The nanobody covers a mostly helical surface of its target, a reverse transcriptase zinc-binding domain-containing protein from apricot (Prunus armeniaca). Aromatic and other greasy side chains lie there among lysines and arginines. All structures and binding effects here are model predictions, and experiments might show otherwise.

Target: MVSAMSLLWFNQNIPRMSFIMWMAIKGKLPTLERIAAYRPLVVTSCPLCHGPPESIDHLFFKCSYSEAIWRQIIRKCRVVGIPHSWHLLIPWASSSWNGKSARSVVKRLCLAASVYFIWKDRNCRIFRNSFCPLL

Starting nanobody: QVQLVESGGGLVQAGGSLRLSCVVSGSIGGASILGWYRQAPGKQRELVAAIMDFGEEMYVDSVKGRFTISKDNAKKTVYLQMNSLKPEDTADYFCNLFTLPPDEEDVWGQGTQVTVSS

In silico complex, binder last:
Amino acid sequence: MVSAMSLLWFNQNIPRMSFIMWMAIKGKLPTLERIAAYRPLVVTSCPLCHGPPESIDHLFFKCSYSEAIWRQIIRKCRVVGIPHSWHLLIPWASSSWNGKSARSVVKRLCLAASVYFIWKDRNCRIFRNSFCPLL
Amino acid sequence: QVQLVESGGGLVQAGGSLRLSCVVSGSIGGASILGWYRQAPGKQRELVAAIMDFGEEMYVDSVKGRFTISKDNAKKTVYLQMNSLKPEDTADYFCNLFTLPPDEEDVWGQGTQVTVSS
Repeated sequence: MVSAMSLLWFNQNIPRMSFIMWMAIKGKLPTLERIAAYRPLVVTSCPLCHGPPESIDHLFFKCSYSEAIWRQIIRKCRVVGIPHSWHLLIPWASSSWNGKSARSVVKRLCLAASVYFIWKDRNCRIFRNSFCPLL
Repeated sequence: QVQLVESGGGLVQAGGSLRLSCVVSGSIGGASILGWYRQAPGKQRELVAAIMDFGEEMYVDSVKGRFTISKDNAKKTVYLQMNSLKPEDTADYFCNLFTLPPDEEDVWGQGTQVTVSS
């Protein structure tokens, strides 16, 4: 896996968002597909869109709910040519958004924030039977 | 309710070693990340190392190969073994606990000073 340290530990990072981003990049977020490896009979349907199984690749950003949020954000950041799958997105972003300019920093913040708030909303639906939309 | 207490700081010569300890008291209500941060005078607090509940570790490049984070779940303690210390490692070192959303606790210790003389 391509190193993504520039996406995580840049000077302006928000640590709680970088930690969630780190877990996502490492495939360590406890998605329902991952839980199902240890607990058979767990229903794996995505809690956000109620369709395909929940995996990192699905949540970020193929899920119809998360994709809608992400598309609004990348439009506001004026990003063009962005890959649509997680495994392509991370190395692409690591190579494209590694400078010190304000625009490069904002793009990294937008990615980390999107991952963070989607995961937070997903957890609210599972554990609190509620929505936690901040966007 | 959750409190973090750091210890183990002090004065050490360059090339020396120290082990910092962070004792966690109280109940942790979910999956967590424990980390060490440092802040030198006039600088922003920066991450040094972190460890997930599942044991995966991360280190910033400046300490990789010199510092080791570890934890003892029975003692509810996280450690930072700092070897090959350099004057630029001089800082206040803080322990941090972050729990995953939605509960999202972000708790800090009071810090322990590390001074590395040349």

Numbering is sequential along each chain rather than by an antibody scheme. Each mutant is built on, and compared with, the template: the best design so far.

What does M52S do in the binder's CDR2?

Prediction: The modelled interaction gets much stronger, and this mutant becomes the template. Met52 lay against target Trp22, Met23 and Lys28, whereas serine touches only Met23. Binder Phe54 and Glu56 now reach Met23 too, and Pro101 meets target Trp119, though Ile33 loses Met23. A smaller side chain may let its neighbours settle closer.

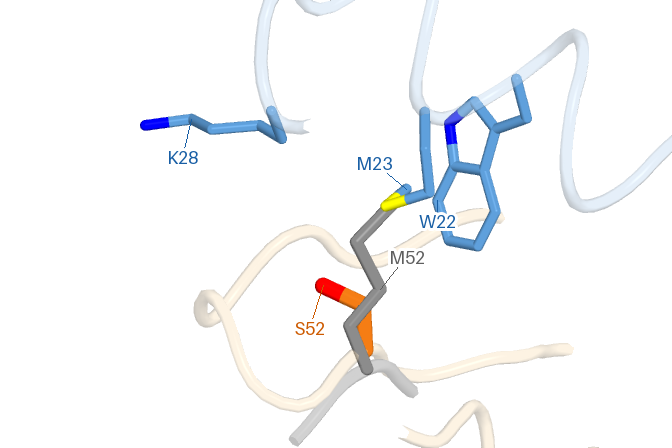
M52S beside target Trp22, Met23 and Lys28, with the old side chain gray, the new one orange and target residues blue. These views use one predicted model apiece and draw its polar contacts as dashes; only those that persist from model to model count as bonds in the text.

How do F98L and L100V fare together in CDR3?

Prediction: Predicted affinity falls sharply. Binder Phe98 rested on target Arg16, Phe19 and Ile20, and Leu100 on Ile20. With both shortened, no reliable binding arrangement emerges. Lost hydrophobic packing is a plausible cause, but neither substitution can be singled out.

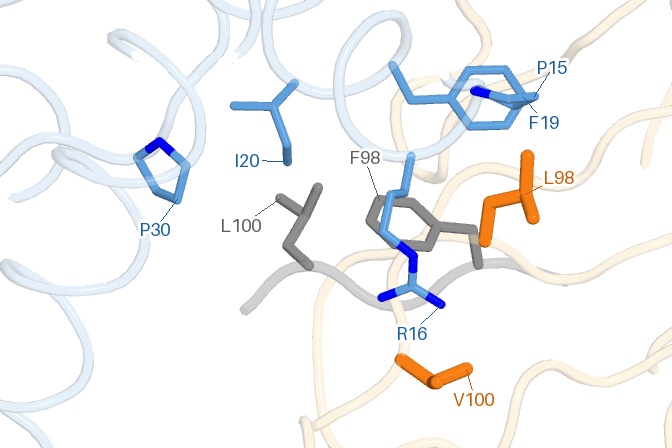
F98L and L100V overlaid on the template's pose, near target Arg16, Phe19 and Ile20.

What about F54L in CDR2?

Prediction: It comes out behind in the prediction. Binder Phe54 touched target Met23 and Lys28, and leucine keeps only Lys28. Binder Glu56 also loses Met23, and Pro101 loses target Lys120. The flat ring probably spans this patch better than a short, branched chain.

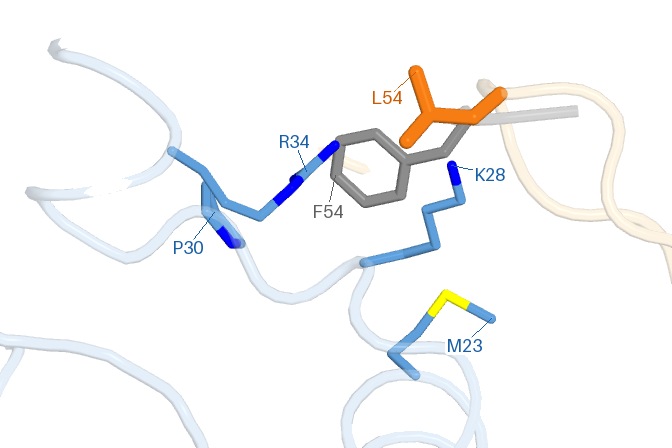
F54L with target Met23, Lys28, Pro30 and Arg34.

What happens with E56F, also in CDR2?

Prediction: It is expected to hurt binding badly. Binder Glu56 lay along target Trp22, Met23, Lys26 and Lys28, forming a salt bridge with Lys28. Phenylalanine cannot pair with that charge, which may be why the mutant has no convincing bound position.

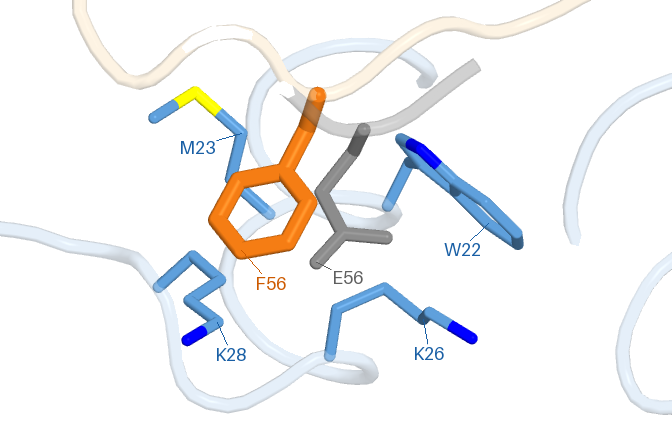
E56F with target Trp22, Met23, Lys26 and Lys28.

What comes of pairing I33Y in CDR1 with P101W in CDR3?

Prediction: The modelled interaction gets far weaker. Binder Ile33 sat against target Phe19 and Trp22. Pro101 touched target Ile20, Trp119 and Lys120, with a backbone hydrogen bond to Asn123. The mutant cannot be placed with confidence, and either larger ring might crowd the interface.

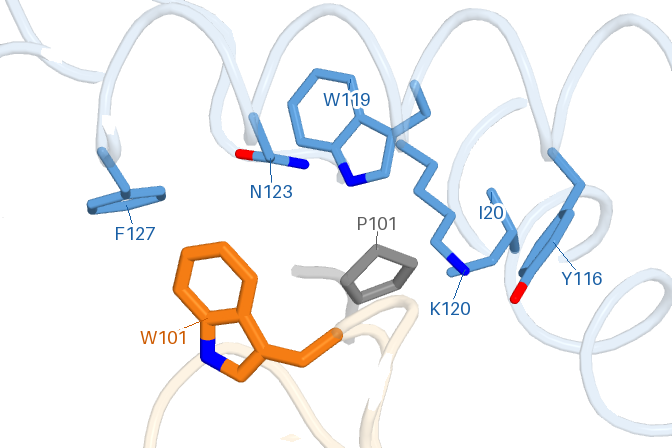
P101W overlaid on the template's pose, near target Ile20, Trp119, Lys120 and Asn123.

How does the binder respond to S52R with F98W?

Prediction: The pair is predicted to impair binding severely. Binder Ser52 touched target Met23, while Phe98 covered Arg16, Phe19 and Ile20. Both side chains grow, and arginine brings positive charge near the target's lysines. With no dependable complex to inspect, this mutant alone cannot show which matters.

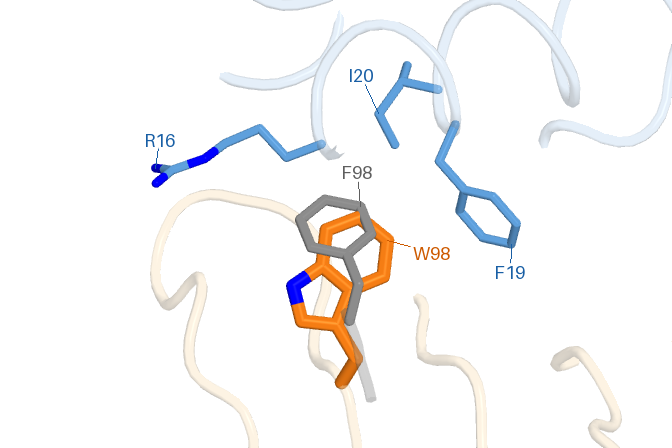
F98W with target Arg16, Phe19 and Ile20.

What is the effect of E56K in CDR2?

Prediction: Predicted affinity drops steeply, and the binding mode becomes uncertain. The binder's salt bridge to target Lys28 is no longer possible, and the new lysine would face both Lys26 and Lys28. Together with E56F, this suggests that the negative charge matters.

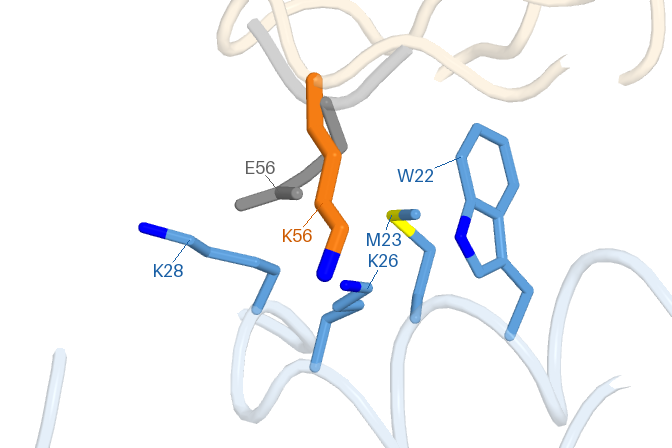
E56K overlaid on the template's pose, near target Trp22, Lys26 and Lys28.

And S52T combined with E56Y?

Prediction: This mutant comes out far behind in the prediction, with no trustworthy placement. Threonine adds a methyl group where binder Ser52 met target Met23, and tyrosine removes the charge that paired with Lys28. Losing Glu56 could be enough, judging by the earlier mutants, so threonine's own effect is unknown.

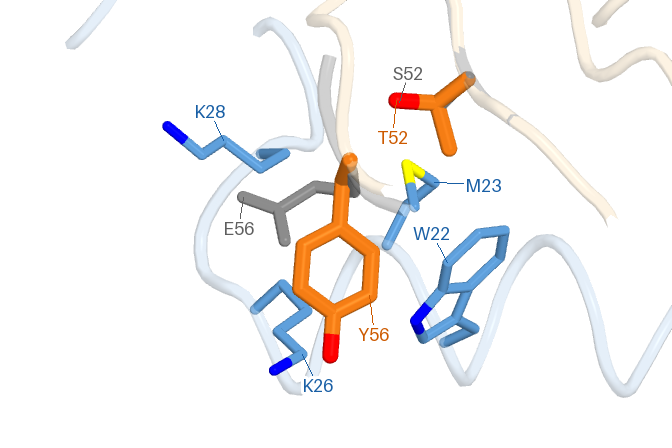
E56Y and S52T overlaid on the template's pose, near target Trp22, Met23, Lys26 and Lys28.

Where do F98S and D106E, both in CDR3, leave the design?

Prediction: The modelled interaction gets weaker. Binder Ser98 keeps target Phe19 but gives up Arg16 and Ile20, while Ala50 picks up Phe19. Binder residue 106 goes from brushing target Arg16 to brushing Pro15. The missing ring seems the likelier cause, though the substitutions are not separated.

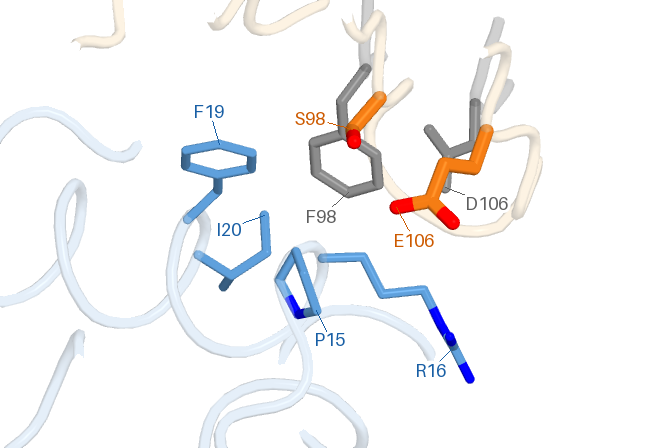
F98S and D106E with target Pro15, Arg16, Phe19 and Ile20.

What follows from S52F together with F98K?

Prediction: They are expected to hurt binding greatly, and no credible complex results. A ring replaces the binder's small serine beside target Met23, and a positive charge replaces the ring on Arg16, Phe19 and Ile20. Crowding, repulsion from Arg16, or both could be responsible.

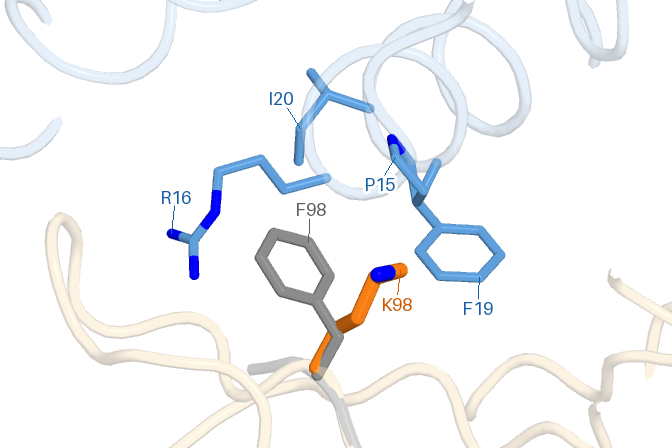
F98K overlaid on the template's pose, near target Arg16, Phe19 and Ile20.

What does F98W do on its own?

Prediction: Predicted affinity rises, and the substitution joins the template. Tryptophan meets the same target residues, Arg16, Phe19 and Ile20, perhaps covering them more fully. Binder Leu47 trades target Trp9 for Pro15 and Phe19, Ile33 regains Met23, Ala50 loses Trp22, and Ser52 loses Met23. This result points to S52R as the problem in the earlier pairing.

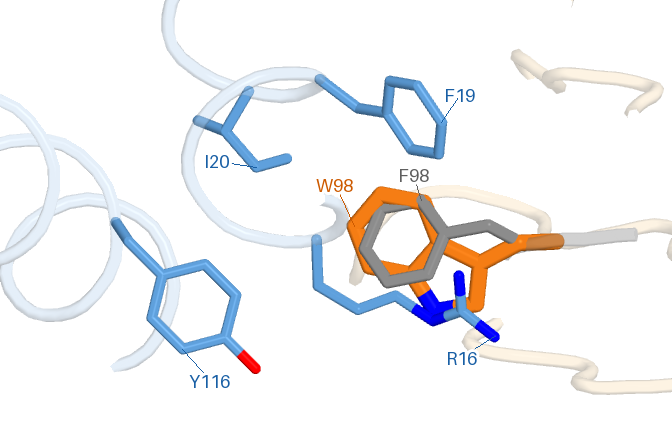
F98W with target Arg16, Phe19, Ile20 and Tyr116.

How does F54W fare in CDR2?

Prediction: It is predicted to impair binding. Tryptophan keeps binder Phe54's contacts with target Met23, Lys26 and Lys28, and adds Trp22. The contacts do not explain the decline, a reminder that touching more residues need not mean a better fit.

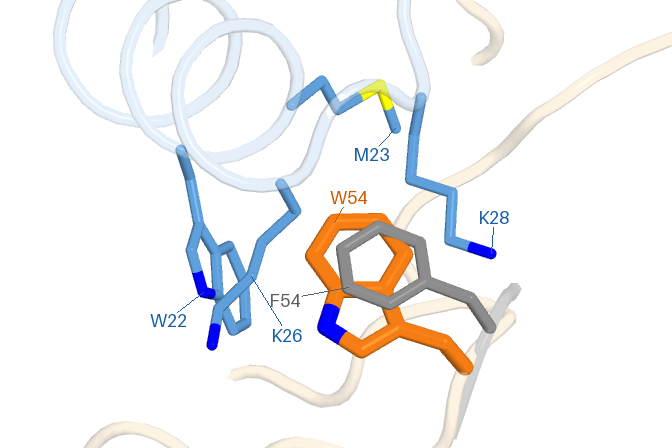
F54W with target Trp22, Met23, Lys26 and Lys28.

What about S32T in CDR1 alongside P101Y in CDR3?

Prediction: The modelled interaction gets stronger, and both substitutions enter the template. Binder Ser32 grazed target Met23, while threonine makes no lasting contact. Tyr101 lies against target Pro30 and Trp119, giving up proline's contacts with Lys120 and Asn123 and its backbone hydrogen bond to Trp119. Elsewhere, binder Leu47 regains target Trp9, and smaller shifts occur around Trp22, Met23 and Lys26. Aromatic rings pack well against proline and tryptophan, so tyrosine may supply the gain, but it is not tested alone.

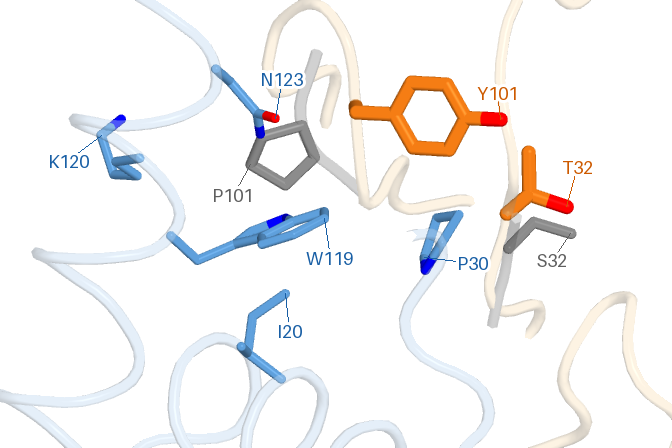
P101Y and S32T with target Pro30, Trp119, Lys120 and Asn123.

What does L100M do in CDR3?

Prediction: It comes out behind in the prediction. Binder Leu100 touched target Met23 and Pro30, and its backbone hydrogen-bonded to Trp119 and Asn123. Methionine keeps Met23 and the Trp119 bond, but swaps Pro30 for Ile20 and loses the Asn123 bond. Although binder Asp106 gains target Arg16, leucine appears to seat the loop better.

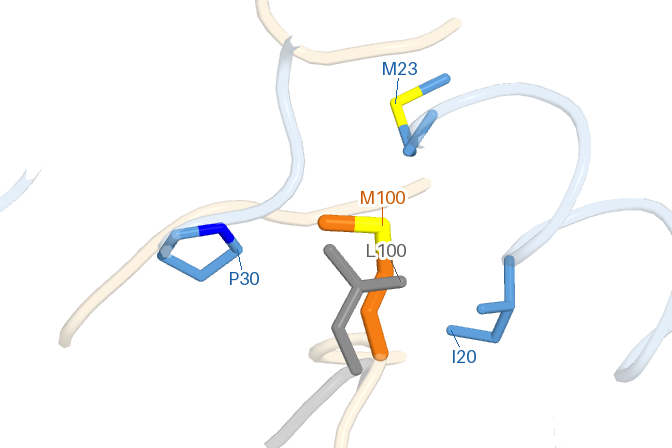
L100M with target Ile20, Met23 and Pro30.

How do Y101M and E104M fare together in CDR3?

Prediction: Predicted affinity falls a long way, leaving the bound arrangement unresolved. The binder loses the ring against target Pro30 and Trp119, along with Glu104, which hydrogen-bonded to Tyr116 and formed a salt bridge with Lys120. Methionine can reproduce neither role, and either loss could matter.

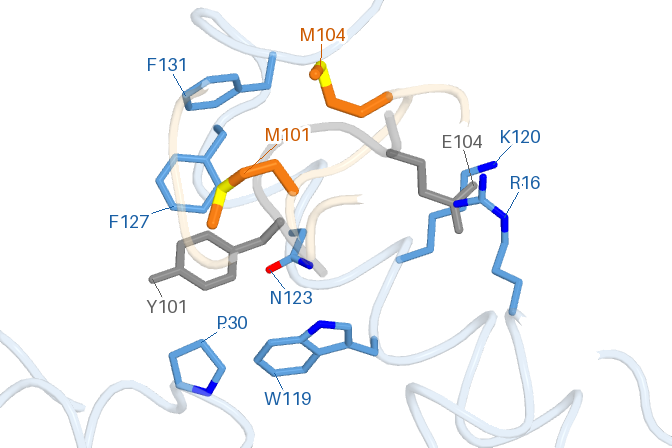
Y101M and E104M with target Pro30, Trp119, Lys120 and Asn123.

The best design carries S32T, M52S, F98W and P101Y. It comes out far ahead of the start in the prediction, with a confidently modelled interface.

Final nanobody: QVQLVESGGGLVQAGGSLRLSCVVSGSIGGATILGWYRQAPGKQRELVAAISDFGEEMYVDSVKGRFTISKDNAKKTVYLQMNSLKPEDTADYFCNLWTLYPDEEDVWGQGTQVTVSS

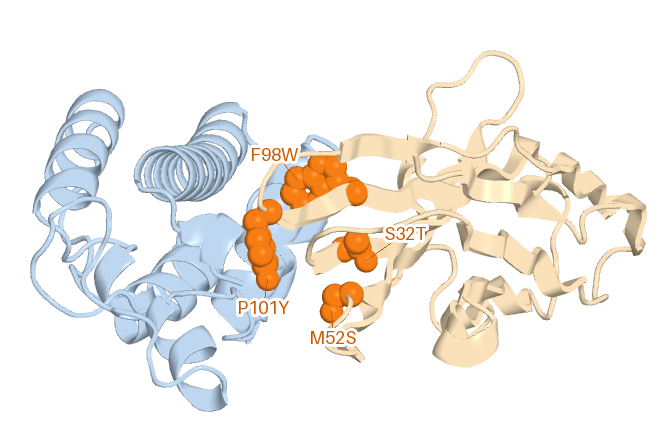
The whole final complex, with the target pale blue, the binder pale orange and side chains that differ from the start as orange spheres.

What does this target want from a binder?

The predictions favor hydrophobic cover of target Trp9, Phe19, Ile20, Trp22 and Met23, supplied by binder Ile33, Leu47, Ala50, Met58 and especially a large aromatic at 98, where tryptophan does best. In CDR2, they favor a small serine at 52 and phenylalanine at 54. In CDR3, they favor Leu100, with its backbone bonded to target Trp119 and Asn123, and probably Tyr101 against Pro30 and Trp119.

Acidic side chains meet the target's lysines: binder Glu56 pairs with Lys26 or Lys28, and Glu104 with Lys120, although Glu104 is never changed alone. The predictions argue against replacing these acids, putting bulk at 52, shrinking 98, or bringing positive charge near the target's basic residues.